# Tuning a minibinder against a cyanobacterial helix-turn-helix protein

The target, a helix-turn-helix domain protein from Cyanobacterium: MTTEIINKNGKDYAVIPYDFYQKLIEDAEMLADIKAYDTAKNKSEETFPFEVVDSICLKGENPIKVYRQYRGISIIELSKKTKIDVQELEKIENNIYIATQKNLEKIAENLKIDLDMIT

The starting design, a 73-residue minibinder: SKAREEETLRLVAPLLKQLHAVAGNKAAQRKILDEFEKKHPALYAQQFPDDGELKPSGVKMMMKAMQLLKAEQ

Predicted complex (target, then binder):
Amino acid sequence: MTTEIINKNGKDYAVIPYDFYQKLIEDAEMLADIKAYDTAKNKSEETFPFEVVDSICLKGENPIKVYRQYRGISIIELSKKTKIDVQELEKIENNIYIATQKNLEKIAENLKIDLDMIT
Amino acid sequence: SKAREEETLRLVAPLLKQLHAVAGNKAAQRKILDEFEKKHPALYAQQFPDDGELKPSGVKMMMKAMQLLKAEQ
Repeated sequence: MTTEIINKNGKDYAVIPYDFYQKLIEDAEMLADIKAYDTAKNKSEETFPFEVVDSICLKGENPIKVYRQYRGISIIELSKKTKIDVQELEKIENNIYIATQKNLEKIAENLKIDLDMIT
Repeated sequence: SKAREEETLRLVAPLLKQLHAVAGNKAAQRKILDEFEKKHPALYAQQFPDDGELKPSGVKMMMKAMQLLKAEQ
């Protein structure tokens, strides 16, 4: 493949077919994905079984309830740790009541999960 | 990139439904995950651990994908 080079304002530019340019961009993105893969594989992060995702995303269960049960924590224990009334937690976990941001932060902290996993 | 995130969500929603269809059958789920990994190895590594478990980023991605799917109904 012959590449034409043009000089403009003291800078060199390569003239290449547009489909080759697109290929290079796709390959660069693939390389970046491979590097992200290697980095993620070396990180120590908690993982969650698909059943957790299935319960939240496909069965419509409230994520706070799902993660609480996954942690093996009773609703009474979570109530004590968060200072949120059991009745309010029950309403939140049954999708009746939308938790405040402050309550979500307390819940996420005490369940040891990222906040955006329950929001 | 934003375009890549939207493409990712379009790939993940069907995967989630396939896995749901065989919930409780880990061998079938593993086969589905293996096929997905072959097609999208970098995405798989970012979101899915080995043995069908999910990193927090993968859980968040699936929650977003299902929210978008519901909004489009």

The site centred on a target loop (E45 to P49), the following helix (F50 to L58) and the C-terminal residues around M117, mixing hydrophobic and acidic side chains. The binder faced it mainly with helix 1, helix 4 and the loop before helix 4. All structures and binding changes here were computed, not measured in the lab.

Mutated positions always belong to the binder, and the residues they touch belong to the target.

## 1. K55R

The first variant changed K to R at position 55, where the loop lysine hydrogen-bonded to the backbone of A40. The predicted interface became more stable, making this the best design so far.

Arginine formed a salt bridge with E45, and the binder's L54 gained contact with F50. The longer reach of arginine may have suited this acidic loop.

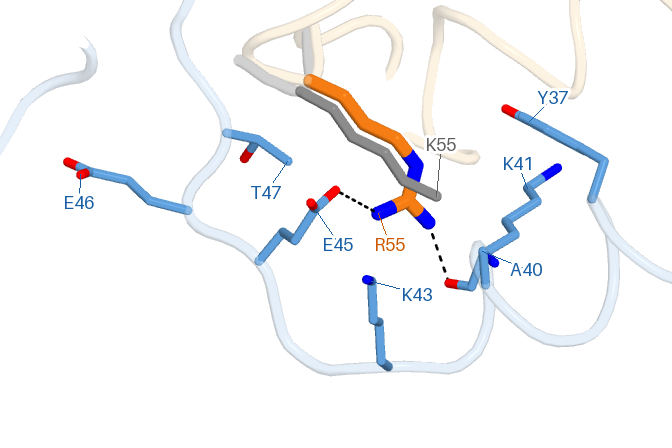
K55R near target A40 and E45, with the old side chain gray, the new one orange and target residues blue. Each close-up shows one of several predicted models, with close polar atoms joined by dashes; the text goes by what most predictions agree on, which may be fewer bonds.

## 2. L54K

Next came L to K at position 54. This loop leucine rested against F50 and V53, while its backbone hydrogen-bonded to that of F48. In the model, the change seemed to hurt badly, and it was dropped.

No reliable bound arrangement emerged. Burying a charge against hydrophobic side chains was probably too costly.

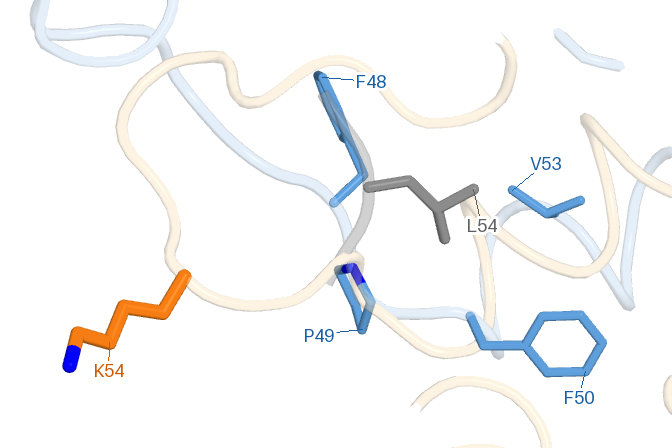
L54K overlaid on the earlier pose, beside target F48, F50 and V53.

## 3. L16S, K26Y and Q46S

This variant combined L to S at position 16, K to Y at 26 and Q to S at 46. L16 had touched F50, C57 and L58, K26 had paired with E51, and Q46 had leaned on Y37. Following these mutations, predicted binding was greatly reduced, and none was kept.

The binder had no dependable placement. Losing the leucine's hydrophobic surface could explain this, but the other mutations may share the blame.

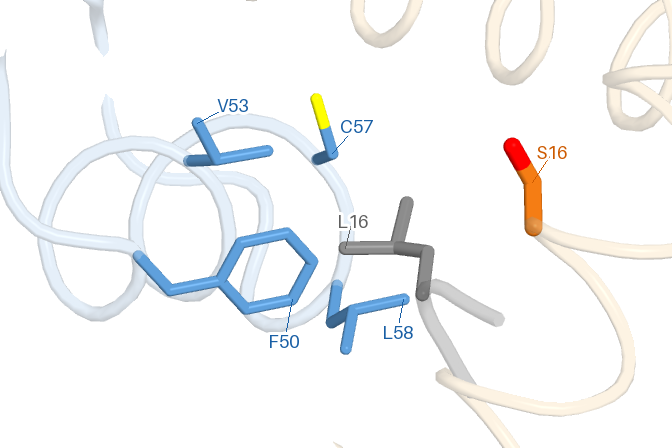
L16S beside target F50, V53, C57 and L58.

## 4. P49A, L54H and R55K

The loop took P to A at position 49, L to H at 54 and R to K at 55. P49 had touched T47, L54 had covered F50 and V53, and R55 had paired with E45. In silico, affinity fell far below the best design so far.

The model could not place this discarded variant with confidence. It undid the earlier arginine gain, put a more polar group on the hydrophobic patch and possibly loosened the loop, effects that could not be separated.

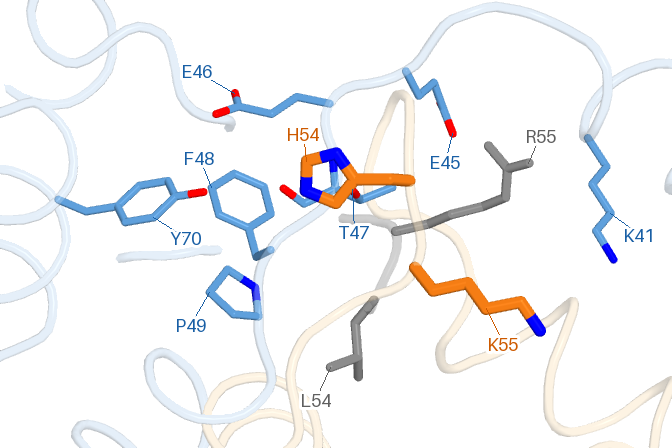
L54H and R55K overlaid on the earlier pose, along target E45 to P49.

## 5. M62A

In helix 4, M to A at position 62 shortened a side chain that lay against V53. The variant was predicted to bind more tightly and became the best design so far.

Alanine only grazed V53 and C57. The binder's E53 gained packing against T47, while L16 lost L58 and L54 lost F50. A small, helix-friendly residue may have let the helix settle better, though the contacts alone did not explain the gain.

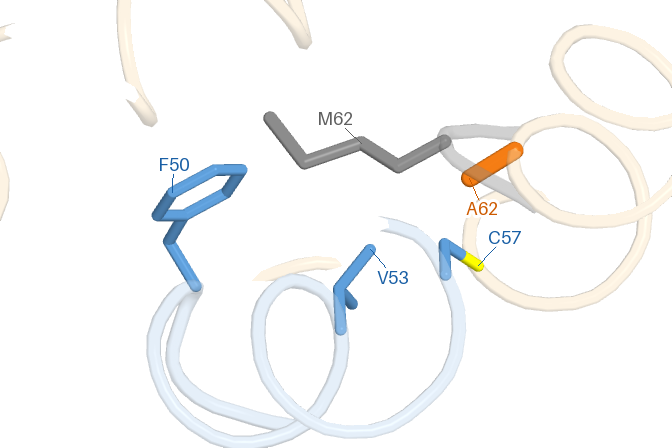
M62A facing target F50, V53 and C57.

## 6. A62S

A to S at position 62 added a hydroxyl to the alanine that brushed V53 and C57. This variant was expected to associate far less readily, so alanine stayed.

Serine made the same faint contacts, and the binder's E53 lost its packing against T47. That was little change for such a large drop. An unpartnered hydroxyl in a nonpolar spot, or serine's weaker helix preference, might have been responsible.

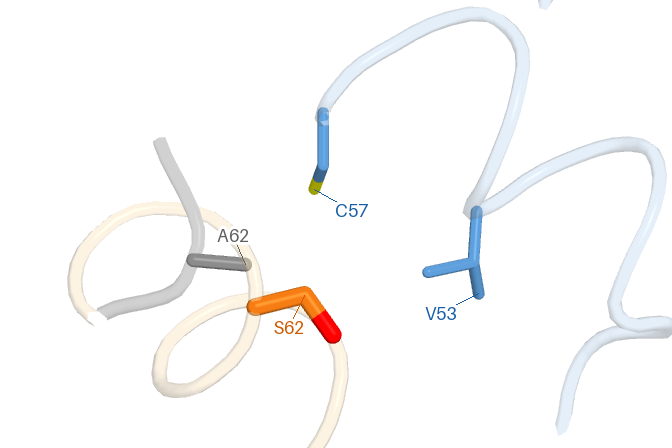
A62S next to target V53 and C57.

## 7. K17L, L54F and K70R

This variant carried K to L at position 17, L to F at 54 and K to R at 70. K17 had skimmed L58, L54 had held the F48 backbone and touched V53, and K70 had no steady partner. The modelled interface was more stable, and all three were carried forward.

F54 kept the backbone bond and reached both F50 and V53, although the binder's V59 lost V53. R70 hydrogen-bonded to the backbone of C57, while L17 still only skimmed L58. Fuller hydrophobic coverage and the new hydrogen bond were both plausible contributors.

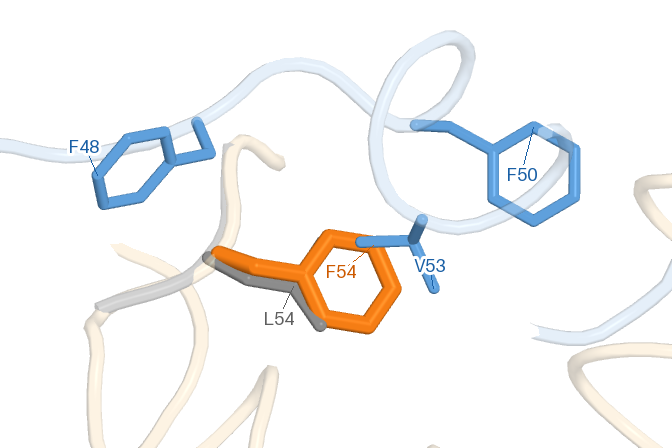
L54F beside target F48, F50 and V53, with the old binder overlaid on the new pose.

## 8. S1I, R4Q and E53L

Here the mutations were S to I at position 1, R to Q at 4 and E to L at 53. S1 had no lasting contact, R4 had salt bridges to E29 and D33, and E53 hydrogen-bonded to T47 while touching F48 and P49. The combination seemed to hurt predicted binding and was set aside.

Neither I1 nor Q4 engaged the target. L53 touched T47 and P49 but could not supply the side-chain hydrogen bond. The lost polar interactions probably mattered, in unknown proportions.

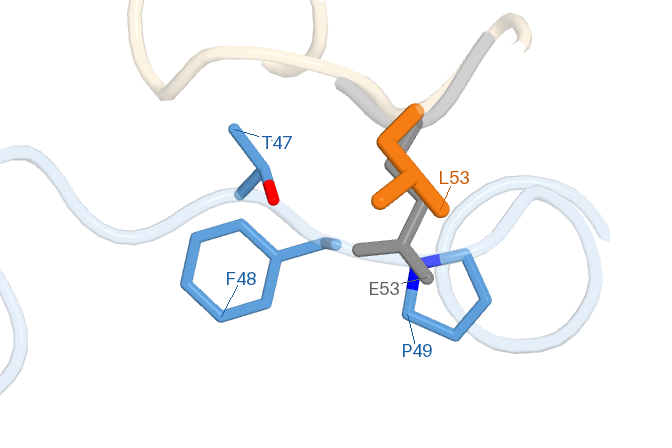
E53L against target T47, F48 and P49.

## 9. F54N

F to N at position 54 replaced the ring lying on F50 and V53. Following the mutation, computed binding was sharply reduced, so phenylalanine remained.

No convincing complex formed in the model. Asparagine has the backbone groups needed to pair with F48, suggesting that this pairing needed support from a hydrophobic side chain.

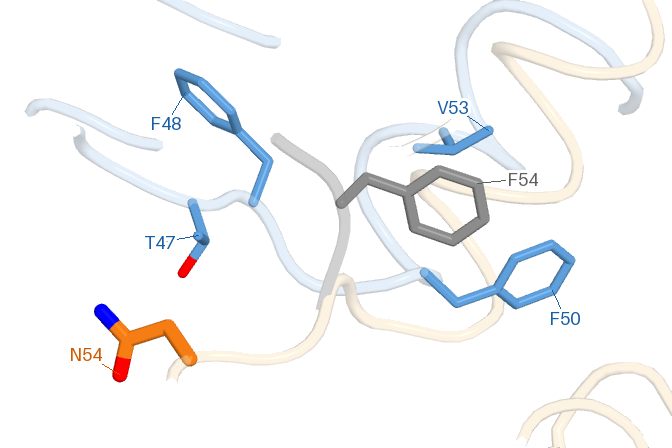
F54N overlaid on the earlier pose, near target F48, F50 and V53.

## 10. S1A, L16Q and K60R

This variant made S to A at position 1, L to Q at 16 and K to R at 60. S1 was free, L16 lightly touched F50, V53 and L58, and K60 lay on M117 with salt bridges to D114 and D116. In silico, affinity declined steeply, and the variant was dropped.

The binder shifted, leaving none of the new residues in steady contact and breaking its salt bridges from R4 to D33 and R55 to E45. Either a polar residue at 16 or a bulkier charged group at 60 could have unseated it.

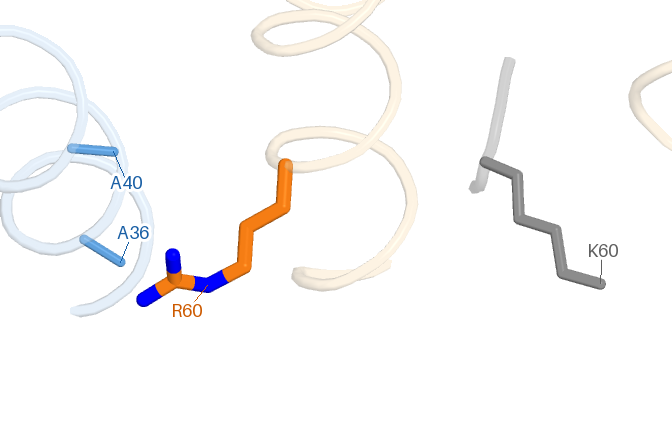
K60R with target A36 and A40, and the old binder overlaid on the new pose.

## 11. R55L, M66P and R70Q

Next were R to L at position 55, M to P at 66 and R to Q at 70. R55 had paired with E45, M66 had covered C57 and L58, and R70 had bonded to the C57 backbone. Predicted binding was far looser, and none was retained.

The binder's position became uncertain. Proline likely disrupted helix 4, though losing the arginines could also have contributed.

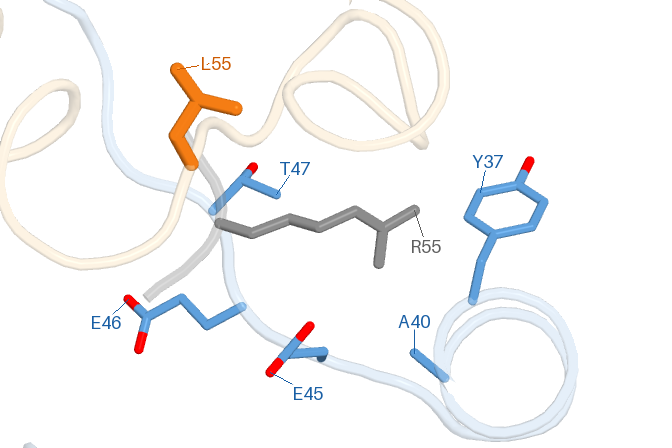
R55L overlaid on the earlier pose, near target A40, E45 and T47.

## 12. M66L

M to L at position 66 altered the side chain resting on C57 and L58. The variant was expected to associate less readily, so methionine stayed.

Leucine touched the same residues, and the binder's D50 even gained a hydrogen bond to T47. The contacts did not explain the decline; perhaps flexible methionine fitted better than branched leucine.

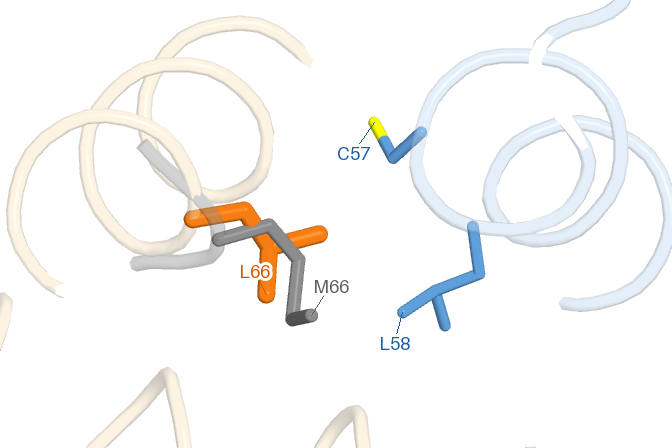
M66L against target C57 and L58.

## 13. H20D

In helix 1, H to D at position 20 replaced a residue that hydrogen-bonded to D54 and touched L58. The predicted interface was about as stable as before, and histidine was kept.

Aspartate still touched L58 and formed a salt bridge with K59, but sat close to the like-charged D54. Attraction and repulsion may have roughly cancelled.

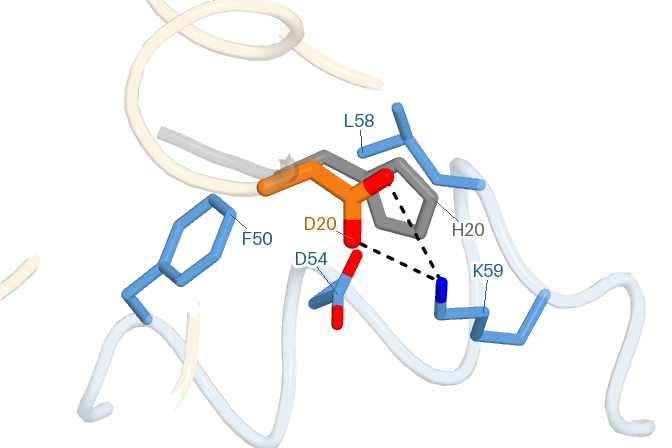
H20D among target D54, L58 and K59.

## 14. E53S, F54Q and M66W

This variant combined E to S at position 53, F to Q at 54 and M to W at 66. E53 had bonded to T47, F54 had covered F50 and V53, and M66 had lain on C57 and L58. Together they seemed to hurt predicted binding severely and were discarded.

The model found no trustworthy pose. Glutamine fitted the pattern of polar residues faring poorly at 54, but it was not tested alone.

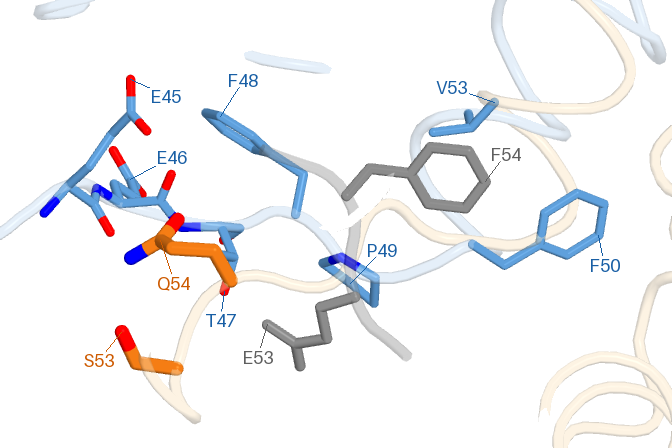
F54Q and E53S overlaid on the earlier pose, near target T47, F48, F50 and V53.

## 15. L16R, V59R and A62F

The mutations were L to R at position 16, V to R at 59 and A to F at 62. L16 had grazed F50, V53 and L58, V59 had sat against F48 and M117, and A62 had brushed V53 and C57. Afterwards, modelled binding was greatly reduced, and the variant was dropped.

No clear docking arrangement remained. Charges on hydrophobic surfaces and crowding at 62 were both possible causes.

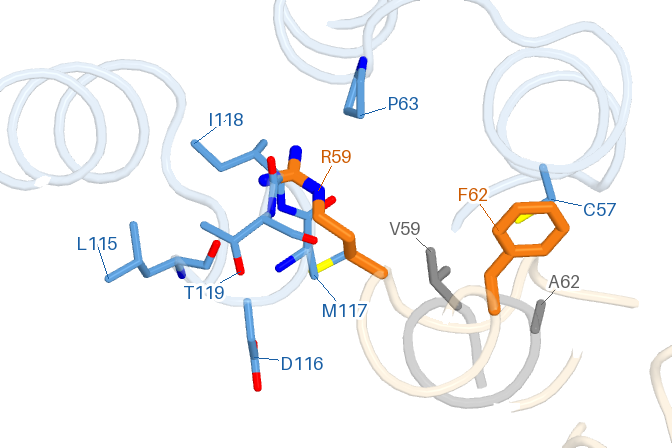
V59R and A62F overlaid on the earlier pose, near target C57, P63 and M117.

## 16. F54W

F to W at position 54 enlarged the ring on F50 and V53. In silico, affinity was on par with the best design so far, which kept its phenylalanine.

Tryptophan preserved those contacts and the F48 backbone bond, while the binder's K60 and M63 lost packing on D114 and M117, respectively. The patch apparently tolerated extra bulk without rewarding it.

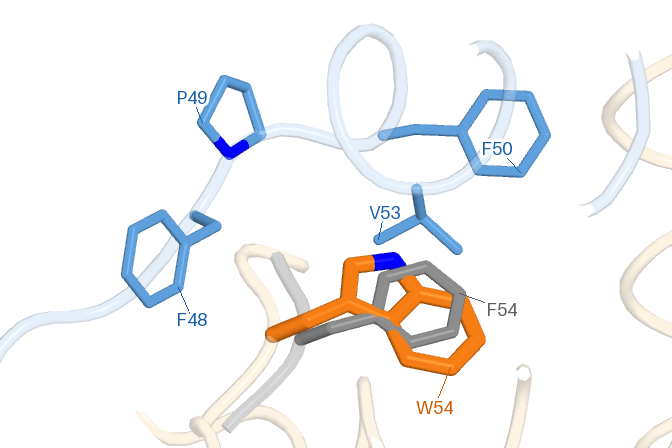
F54W beside target F48, F50 and V53.

## 17. K26R, M63R and Q67K

This variant made K to R at position 26, M to R at 63 and Q to K at 67. K26 had paired with E51, M63 had touched C57 and M117, and Q67 had no steady partner. It was predicted to bind more tightly, and all three were kept.

R63 lay along I56 and C57 and hydrogen-bonded to the backbones of M117 and T119. R26 and K67 made no lasting contacts, and the binder's K60 lost D114. Arginine's mix of a nonpolar stem and polar tip plausibly suited position 63, although no variant isolated it.

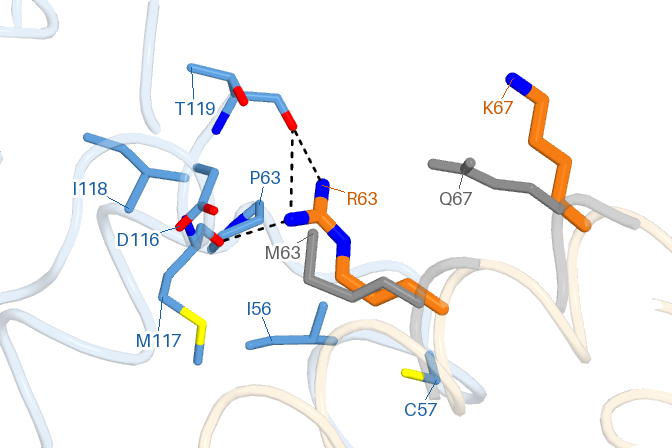
M63R and Q67K near target I56, C57, M117 and T119.

## What this target wants

The best design overall came from variant 17: SKAREEETLRLVAPLLLQLHAVAGNRAAQRKILDEFEKKHPALYAQQFPDDGEFRPSGVKMARKAMKLLRAEQ

It carried K17L, K26R, L54F, K55R, M62A, M63R, Q67K and K70R. Its modelled interface was confident, and its predicted binding was far better than the starting design's.

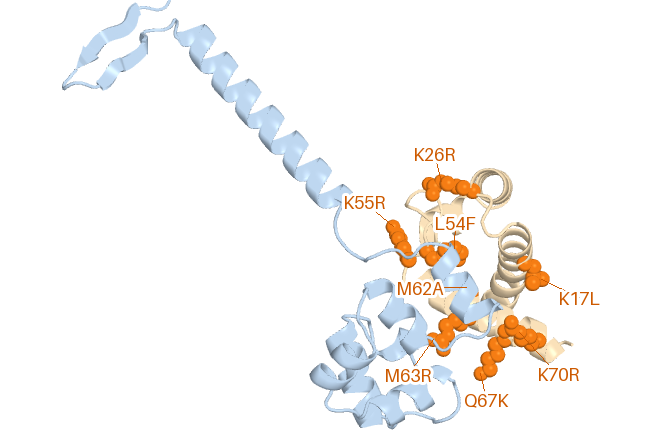
The final complex, with the target pale blue, the binder pale orange and side chains that differ from the start as orange spheres.

The predictions favor a large hydrophobic residue at binder position 54, covering target F50 and V53 while its backbone pairs with F48. Leucine, phenylalanine and tryptophan all served, whereas every variant with a polar or charged residue there fared far worse. Alanine was preferred at 62, and methionine over leucine at 66. The binder's L19, P56 and V59 supplied further nonpolar contact with target F48, F50 and M117.

Around that core, the predictions favor polar partners: binder E53 for target T47, K60 for D116, and arginines at 63 and 70 for backbone groups, though these were changed only in combinations. Arginine beat lysine at 55, even if its E45 salt bridge was not among the final contacts, and position 20 accepted histidine or aspartate.

The things to avoid are polar side chains at 54 and serine at 62, and, on the weaker evidence of combined mutations, polar residues at 16 or 59, a bulky ring at 62 and proline at 66.